Ranking nanobody variants against a Sesamum DUF4219 protein

The target was a DUF4219 domain-containing protein from Sesamum, possibly one domain of a longer chain. Its site combined an extended strand near the N-terminus with a neighbouring helical surface of aromatic and charged residues.

Target sequence: MSSLAKQISVPIFSGQNYDYWAIKMKTYFQSHKLWEIVEEGVTLPEDSSTSSSAEKGKLENKKAKDSEALYYIQTAVADHIFSRISVATSAKEAWNILQKEYQGSAKVRIIKLQTLRSDFEK

Starting nanobody (VHH): QLQLVESGGGLVQAGGSMRLSCAASGTSNPNLNGWHRQAPGKQRELVARIIGGAARYDDSVKGRFTISRDNTKNTVYLQMNSLKVEDTAVYYCAARVLIRSGGELILYYYWGQGTQVTVSS

Structure prediction before any mutation:
């Protein structure tokens, strides 16, 4: 007989409260040992045509972690945010896009929201 | 409702082999993707995962255990070779399901009831 357990929840990021969302998402990645691949990414060998079986295995493990982390980021954002990160092919790239675009002082985000409201009300 | 049923456990001598199976039944399309184990007095730990065709393993079993998936049967297997007494545990298969609900992303684990693996010296 199967059992169901809720492991963790994070809010879906819709463009506000980035710092809160990022802390929750980072905590999730840390608990699943995925934060390193998000932070550091996957380094492909520059001249890698002759990698050993062990080296290929390590790379495949890193690619699997990257794909999992990318999927989690893509699923943890609202659709209009997804369109901004859909170009990303790695978890690190997706994370950096969100961080660059939304991580800022509360003052900077307030100014951006006020500007957007002003433009919409025109 | 989703049910996960493990089978294939039992008693085996050290150095031997054993194959565990986990089948899903019910209404959902679960992402059967992992095996965990819990030894007496220990916390449950990840043994192996398979996602997107790529497998990863805990260091203690790497090279000895192989996870594989048959999507047509909705079944995940764990082939265990070169078994050690330290591998004695209850083995659980797991499915991870991501659900978007109420403005949140929620991770659920579904766990089987477990199958005992005992490795004798």
């Amino acid at each position: 007989m199967s059992s169901l357990a809720k492991q963790i929840s994070v809010p879906i990021f819709s463009g506000q409260n980035y710092d809160y969302w990022a802390i929750k998402m980072k905590t999730y990645f840390q608990s699943h040992k995925l934060w390193e691949i998000v932070e550091e990414g996957v380094t492909l060998p520059e001249d890698s045509s002759t990698s050993s079986s062990a080296e290929k295995g390590k790379l495949e493990n890193k690619k699997a972690k990257d794909s999992e982390a990318l999927y989690y980021i893509q699923t943890a954002v609202a659709d209009h945010i997804f369109s901004r990160i859909s170009v990303a092919t790695s978890a690190k790239e997706a994370w950096n896009i969100l961080q660059k675009e939304y991580q800022g002082s509360a003052k900077v985000r307030i100014i951006k929201l006020q500007t957007l409201r002003s433009d919409f009300e025109k | 409702q989703l049910q996960l049923v493990e089978s294939g456990g039992g008693l085996v001598q050290a150095g031997g082999s054993m194959r565990l199976s986990c089948a899903a039944s019910g209404t959902s399309n679960p992402n059967l993707n992992g095996w965990h184990r819990q030894a007496p007095g220990k916390q449950r730990e990840l043994v192996a995962r398979i996602i997107g065709g790529a497998a990863r393993y805990d260091d203690s079993v790497k090279g000895r255990f192989t996870i594989s998936r048959d999507n047509t049967k909705n079944t995940v297997y764990l082939q265990m070779n070169s078994l050690k007494v330290e591998d004695t545990a209850v083995y659980y298969c797991a499915a991870r399901v991501l659900i978007r609900s109420g403005g949140e992303l929620i991770l659920y684990y579904y766990w089987g009831q477990g199958t005992q693996v005992t490795v004798s010296s």

Every structure and outcome here reflects a computed view of the interface, and none was measured in a lab. Numbering is sequential along each chain, with no antibody scheme. Residues belong to the nanobody unless called the target's, and the template means the best design at that point.

At the start, CDR3 paired backbone to backbone with the target's strand, while Arg49, Arg56 and Arg96 formed salt bridges with target Glu68.

Changing leucine 98 to phenylalanine appeared neutral for predicted binding. This CDR3 residue still lay against target Tyr71 and Tyr72 and now reached target Tyr28, but Leu107 lost its contact with that same tyrosine, possibly cancelling the gain. The starting design remained the template.

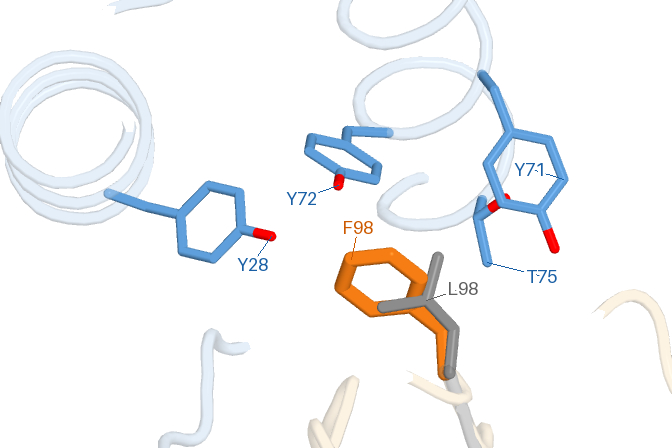
Leucine 98 to phenylalanine, with the old side chain gray, the new one orange, and target Tyr28, Tyr71, Tyr72 and Thr75 blue. Throughout, dashed lines are the polar contacts of just the one model drawn; only those that persist from model to model count as bonds in the text.

With asparagine 31 to aspartate and glutamate 104 to tryptophan, predicted binding improved greatly. In CDR1, Asp31 touched target Tyr71, where asparagine had made no lasting contact. In CDR3, Trp104 traded a hydrogen bond to target Ser9 for packing across target Ser9, Val10 and Pro11. A broad ring plausibly suited that stretch of strand, though either change could have driven the gain. This variant became the template.

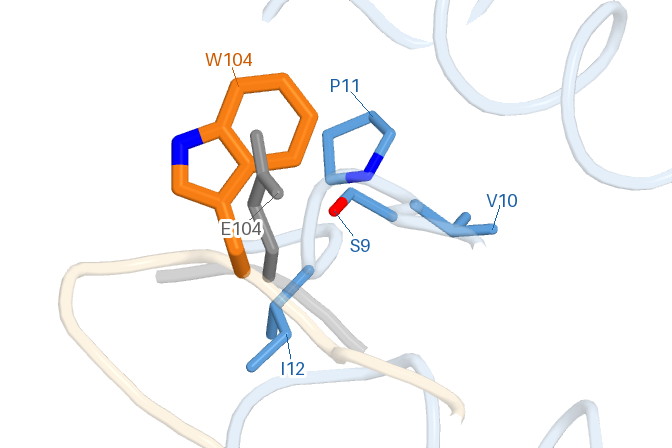
Glutamate 104 to tryptophan, beside target Ser9, Val10, Pro11 and Ile12.

The variant with arginine 96 to tyrosine and leucine 105 to isoleucine was modelled as a much weaker binder and was dropped. In CDR3, Tyr96 lost arginine's hydrogen bond to target Tyr28 and only grazed target Tyr72. Ile105 kept the backbone bond to target Val10, but exchanged target Tyr72 for Ile12 as a packing partner. Either loss might have mattered.

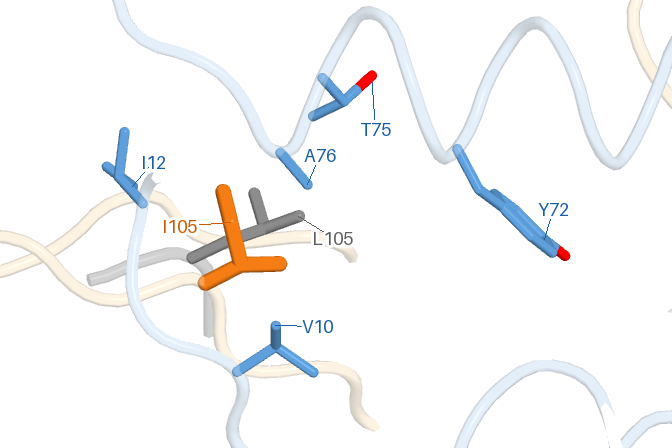
Leucine 105 to isoleucine, among target Val10, Ile12, Tyr72, Thr75 and Ala76.

After aspartate 31 to tryptophan and tyrosine 110 to phenylalanine, the nanobody was expected to bind far less tightly. Asp31 had rested on target Tyr71, and Tyr110 of CDR3 on target Leu4. The variant could not be placed reliably, so crowding by the tryptophan is only a guess. The template stood.

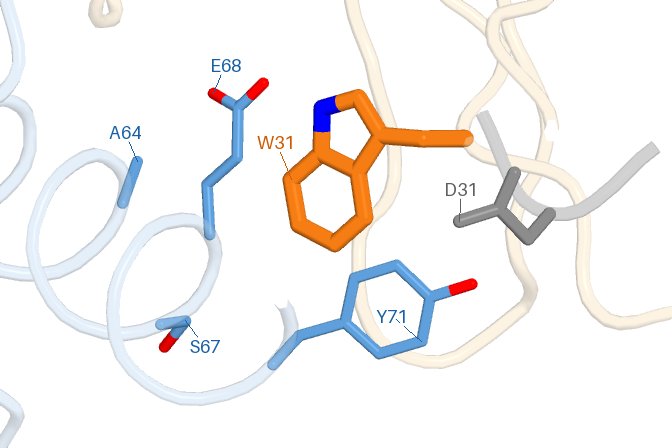
Aspartate 31 to tryptophan, near target Ala64, Ser67, Glu68 and Tyr71.

For aspartate 31 to leucine with arginine 100 to valine, computed binding was far lower, and neither was kept. Arg100 in CDR3 had touched target Ile12, hydrogen bonded to the backbone of target Thr75 and Val77, and formed a salt bridge with target Asp79. Valine cannot supply those polar interactions, but no dependable pose emerged, and Leu31 may also have hurt.

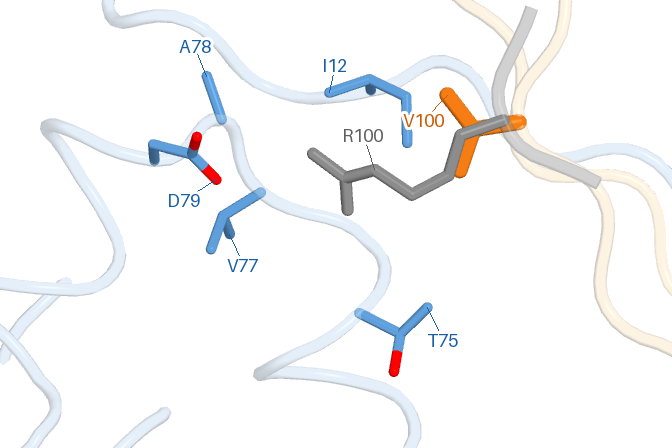
Arginine 100 to valine, beside target Ile12, Thr75, Val77 and Asp79.

Changing isoleucine 51 to threonine and leucine 105 to isoleucine appeared to compromise predicted binding severely. Ile51 in CDR2 had leaned on target Glu68 and Tyr71, and threonine offers less nonpolar surface. With the pose uncertain and Leu105 also replaced, the cause stayed unresolved. The template was retained.

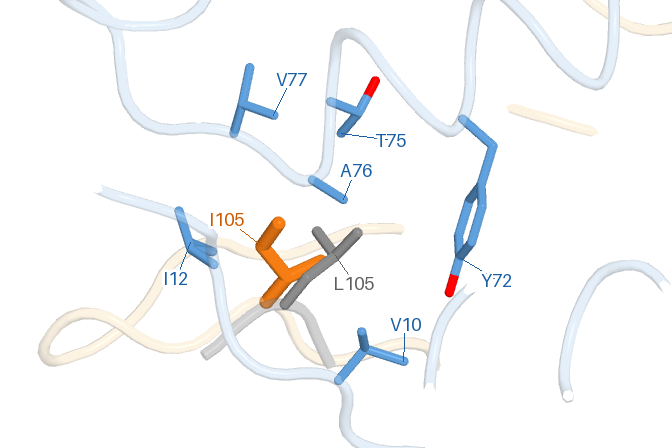
Leucine 105 to isoleucine, overlaid on the template's pose near target Val10, Tyr72, Thr75 and Ala76.

With leucine 105 to tyrosine alone, predicted binding deteriorated sharply, so leucine stayed. It had fitted against target Tyr72, Thr75 and Ala76 while its backbone paired with target Val10. The variant had no trustworthy pose, but a long, polar-tipped ring was probably too much for this space between strand and helix.

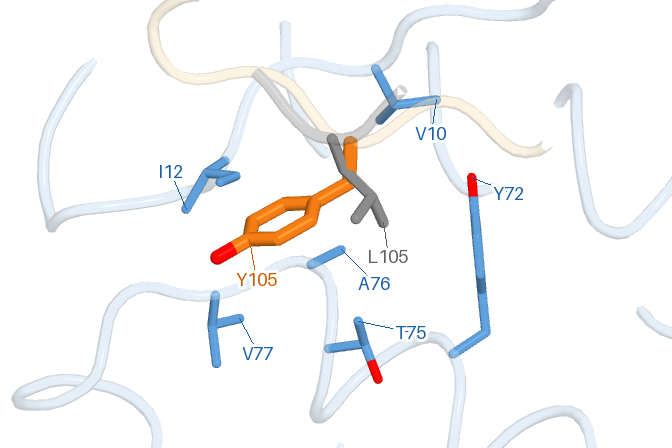
Leucine 105 to tyrosine, overlaid on the template's pose near target Val10, Tyr72, Thr75 and Ala76.

The arginine 56 to leucine variant was modelled as an improved binder. In CDR2, arginine had formed a salt bridge with target Glu68 but also sat close to the positive charge of target Lys65. Leucine gave up the bridge and settled against target Asn61 and Lys65. Relief of repulsion likely outweighed the loss, especially as Arg49 still paired with target Glu68. This became the template.

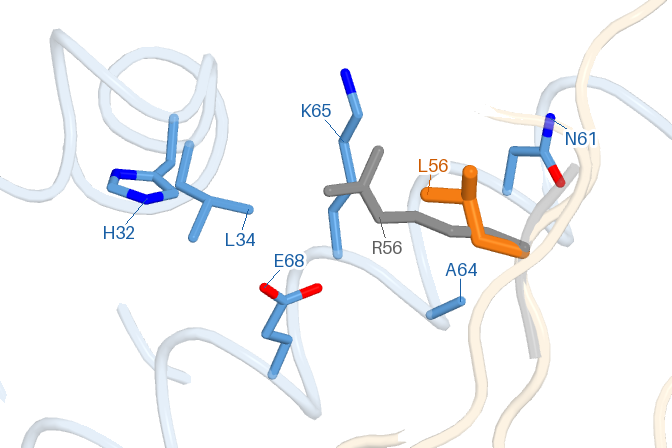
Arginine 56 to leucine, beside target Asn61, Ala64, Lys65 and Glu68.

Following leucine 107 to tyrosine, the nanobody was expected to bind much less tightly, and the change was discarded. This CDR3 position kept its backbone bond to target Ile8 and its packing with target Ile8, Tyr28 and Tyr72, so local contacts did not explain the drop. Asp31 and Leu32 lost their contacts with the target helix, hinting that the larger ring shifted the fit.

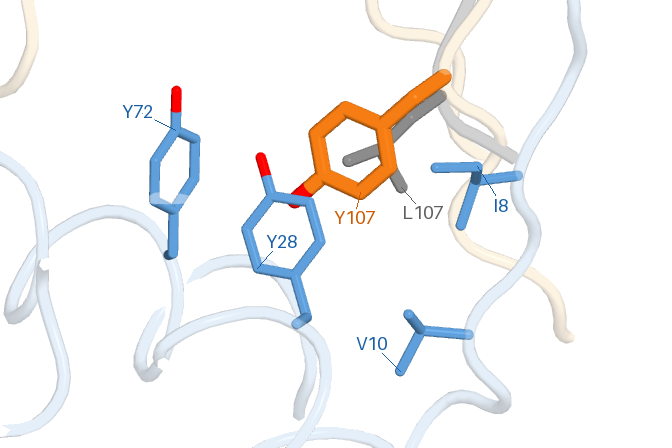
Leucine 107 to tyrosine, among target Ile8, Val10, Tyr28 and Tyr72.

For leucine 32 to valine with leucine 107 to isoleucine, computed binding was higher. Val32 in CDR1 let go of target Glu68 and only brushed target Tyr72. Ile107 held target Ile8 and Tyr28 but no longer reached target Tyr72. Meanwhile, Arg96 regained its salt bridge with target Glu68 and moved its hydrogen bond from target Tyr28 to Tyr72, and Asp31 hydrogen bonded to target Tyr71. Beta-branched residues favor extended backbones and may have helped these neighbours settle. Both changes entered the template together.

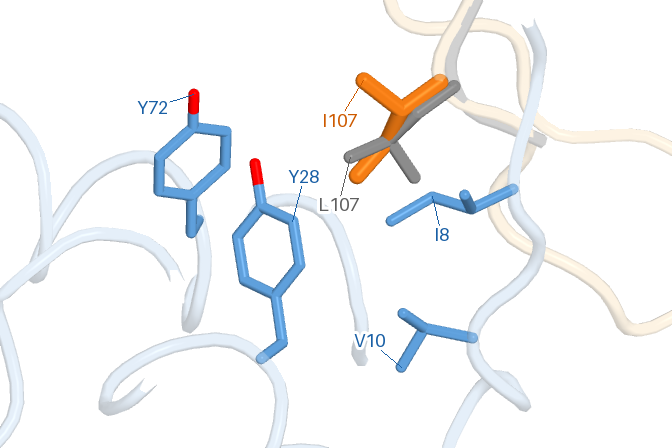
Leucine 107 to isoleucine, among target Ile8, Val10, Tyr28 and Tyr72.

Changing tyrosine 108 to isoleucine and tyrosine 109 to aspartate appeared neutral in the prediction. In CDR3, Ile108 kept target Gln7 but lost target Leu4. Asp109 retained only backbone pairing with target Lys6, shedding contacts with target Ala5, Ile8 and His32. Why these losses cost so little was unclear, and the template did not change.

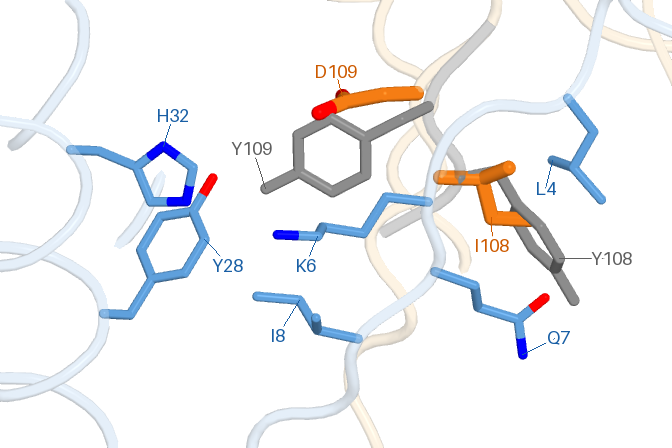
Tyrosine 108 to isoleucine and tyrosine 109 to aspartate, near target Leu4, Lys6, Gln7, Ile8 and His32.

With alanine 55 to glycine and isoleucine 107 to proline, predicted binding fell far below the template's. Gly55 in CDR2 gained a backbone hydrogen bond to target Glu60, which alanine had only skimmed. Pro107 still touched target Ile8 and Tyr28 but lost the backbone bond to the former. Proline lacks an amide hydrogen, making broken strand pairing the likelier cause. Neither change was kept.

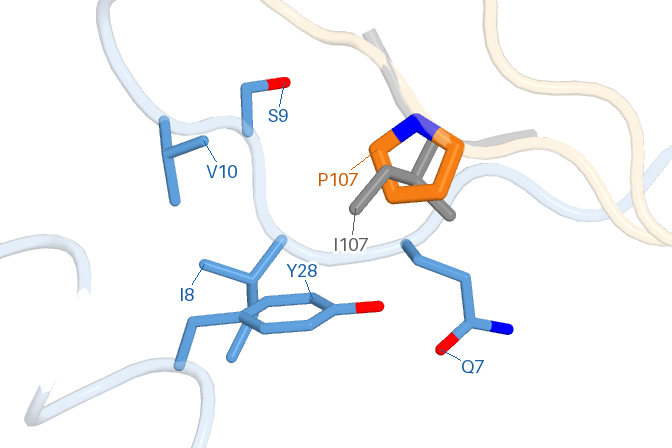
Isoleucine 107 to proline, beside target Gln7, Ile8 and Tyr28.

The variant with only tyrosine 108 to isoleucine was modelled as a badly compromised binder and was set aside. Contact with target Leu4 vanished again, along with hydrogen bonds from Gln1 and Leu2 to the target's N-terminus and from Asp31 to target Tyr71. The same change had been tolerated alongside Asp109, a difference the contacts did not clearly explain.

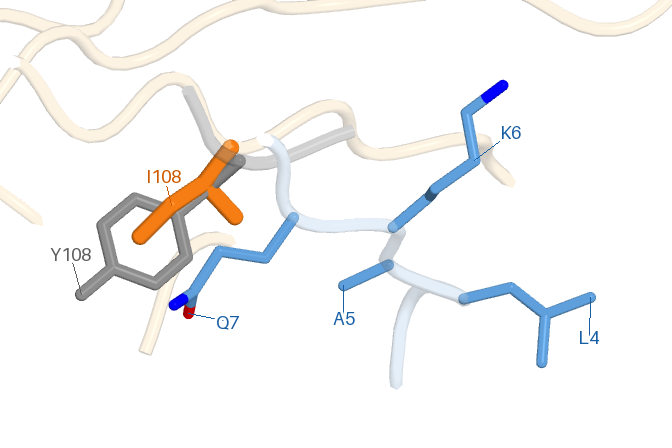
Tyrosine 108 to isoleucine, beside target Leu4, Ala5, Lys6 and Gln7.

After glycine 103 to tryptophan and leucine 105 to isoleucine, much weaker binding was expected, and the template stood. Trp103 in CDR3 kept the backbone bond to target Ile12 without adding any packing, while Ile105 lost target Ala76 and picked up target Ile12. Isoleucine's recurrence in poor variants suggested its shape was a bad match here, although it was never tested alone.

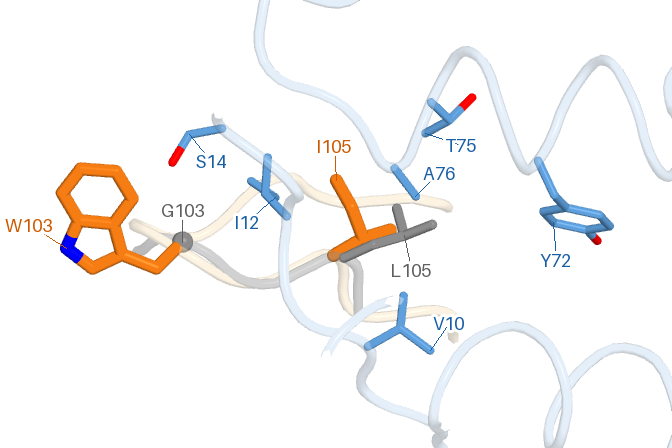
Glycine 103 to tryptophan and leucine 105 to isoleucine, near target Val10, Ile12, Thr75 and Ala76.

For tryptophan 104 to leucine with tyrosine 109 to aspartate, computed binding was steady, and neither was adopted. Leu104 reached target Ser9 but no longer Val10 or Pro11. Asp109 lost tyrosine's side-chain contacts yet kept backbone bonds to target Ala5 and Lys6. Its negative charge near that lysine might have compensated in both Asp109 variants, though no salt bridge appeared.

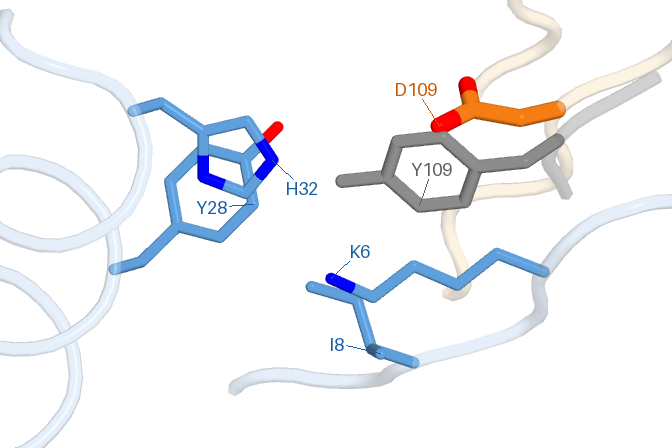
Tyrosine 109 to aspartate, beside target Lys6, Ile8, Tyr28 and His32.

Changing arginine 49 to threonine and tryptophan 104 to phenylalanine appeared to weaken predicted binding greatly. Phe104 covered the same target residues as tryptophan, whereas Thr49 in CDR2 lost both the packing and the salt bridge with target Glu68. The missing arginine was therefore the stronger suspect. The template was kept.

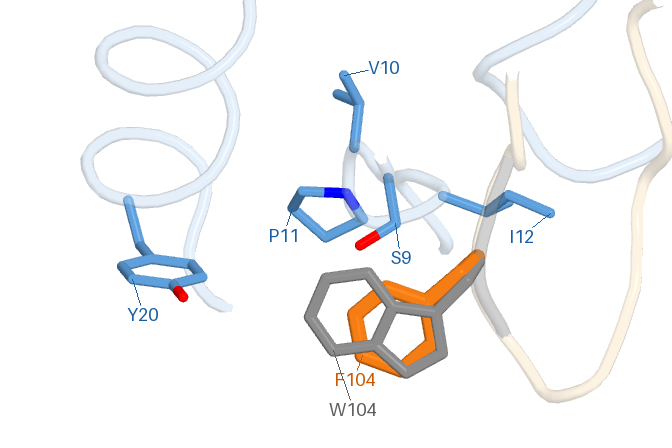
Tryptophan 104 to phenylalanine, beside target Ser9, Val10 and Pro11.

With arginine 100 to asparagine and isoleucine 107 to tyrosine, predicted binding deteriorated steeply, and the variant was dropped. Asn100 scarcely reached target Ile12 and lost the bonds to target Val77 and Asp79. Tyr107 stayed paired with the strand but shifted its packing from target Ile8 to Val10. Both could have contributed, since tyrosine had already fared poorly here alone.

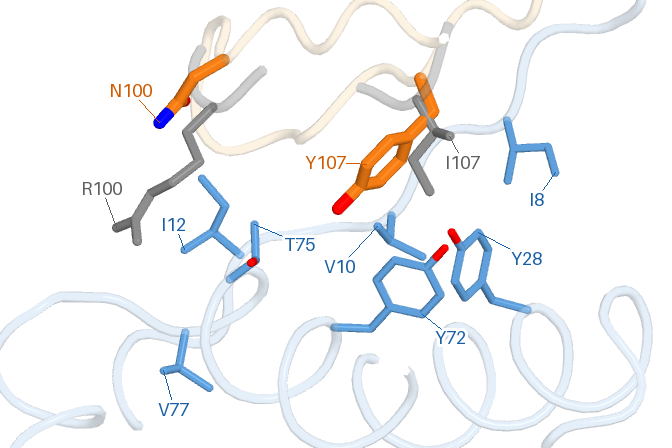
Arginine 100 to asparagine and isoleucine 107 to tyrosine, near target Ile8, Val10, Ile12, Tyr28 and Val77.

The best design overall carried asparagine 31 to aspartate, leucine 32 to valine, arginine 56 to leucine, glutamate 104 to tryptophan and leucine 107 to isoleucine. It was predicted to bind far better than the start, with a confidently modelled interface.

Final sequence: QLQLVESGGGLVQAGGSMRLSCAASGTSNPDVNGWHRQAPGKQRELVARIIGGAALYDDSVKGRFTISRDNTKNTVYLQMNSLKVEDTAVYYCAARVLIRSGGWLIIYYYWGQGTQVTVSS

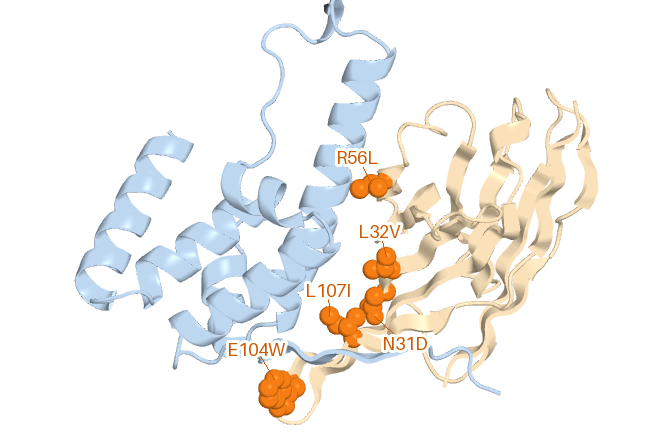
The final complex, with the target pale blue, the nanobody pale orange, and side chains that differ from the start as orange spheres.

Overall, the predictions favored a CDR3 that paired with the target's N-terminal stretch through the backbones of positions 103, 105, 107, 109 and 111. They preferred aliphatic side chains between strand and helices, namely leucine at 105 and, together with Val32, isoleucine at 107. Trp104 and Asp31 helped as a pair, and position 108 preferred tyrosine to isoleucine unless Asp109 was present. Position 98 accepted leucine or phenylalanine.

On the helical surface, the predictions favored matched charges: Arg49 and Arg96 at target Glu68, Arg100 at target Asp79, and uncharged Leu56 beside target Lys65. They argued most directly against tyrosine at 105 or 107 and arginine at 56. On the weaker evidence of paired changes, they also disfavored isoleucine at 105, proline at 107, large hydrophobic residues at 31, and removing any of those three salt-bridging arginines.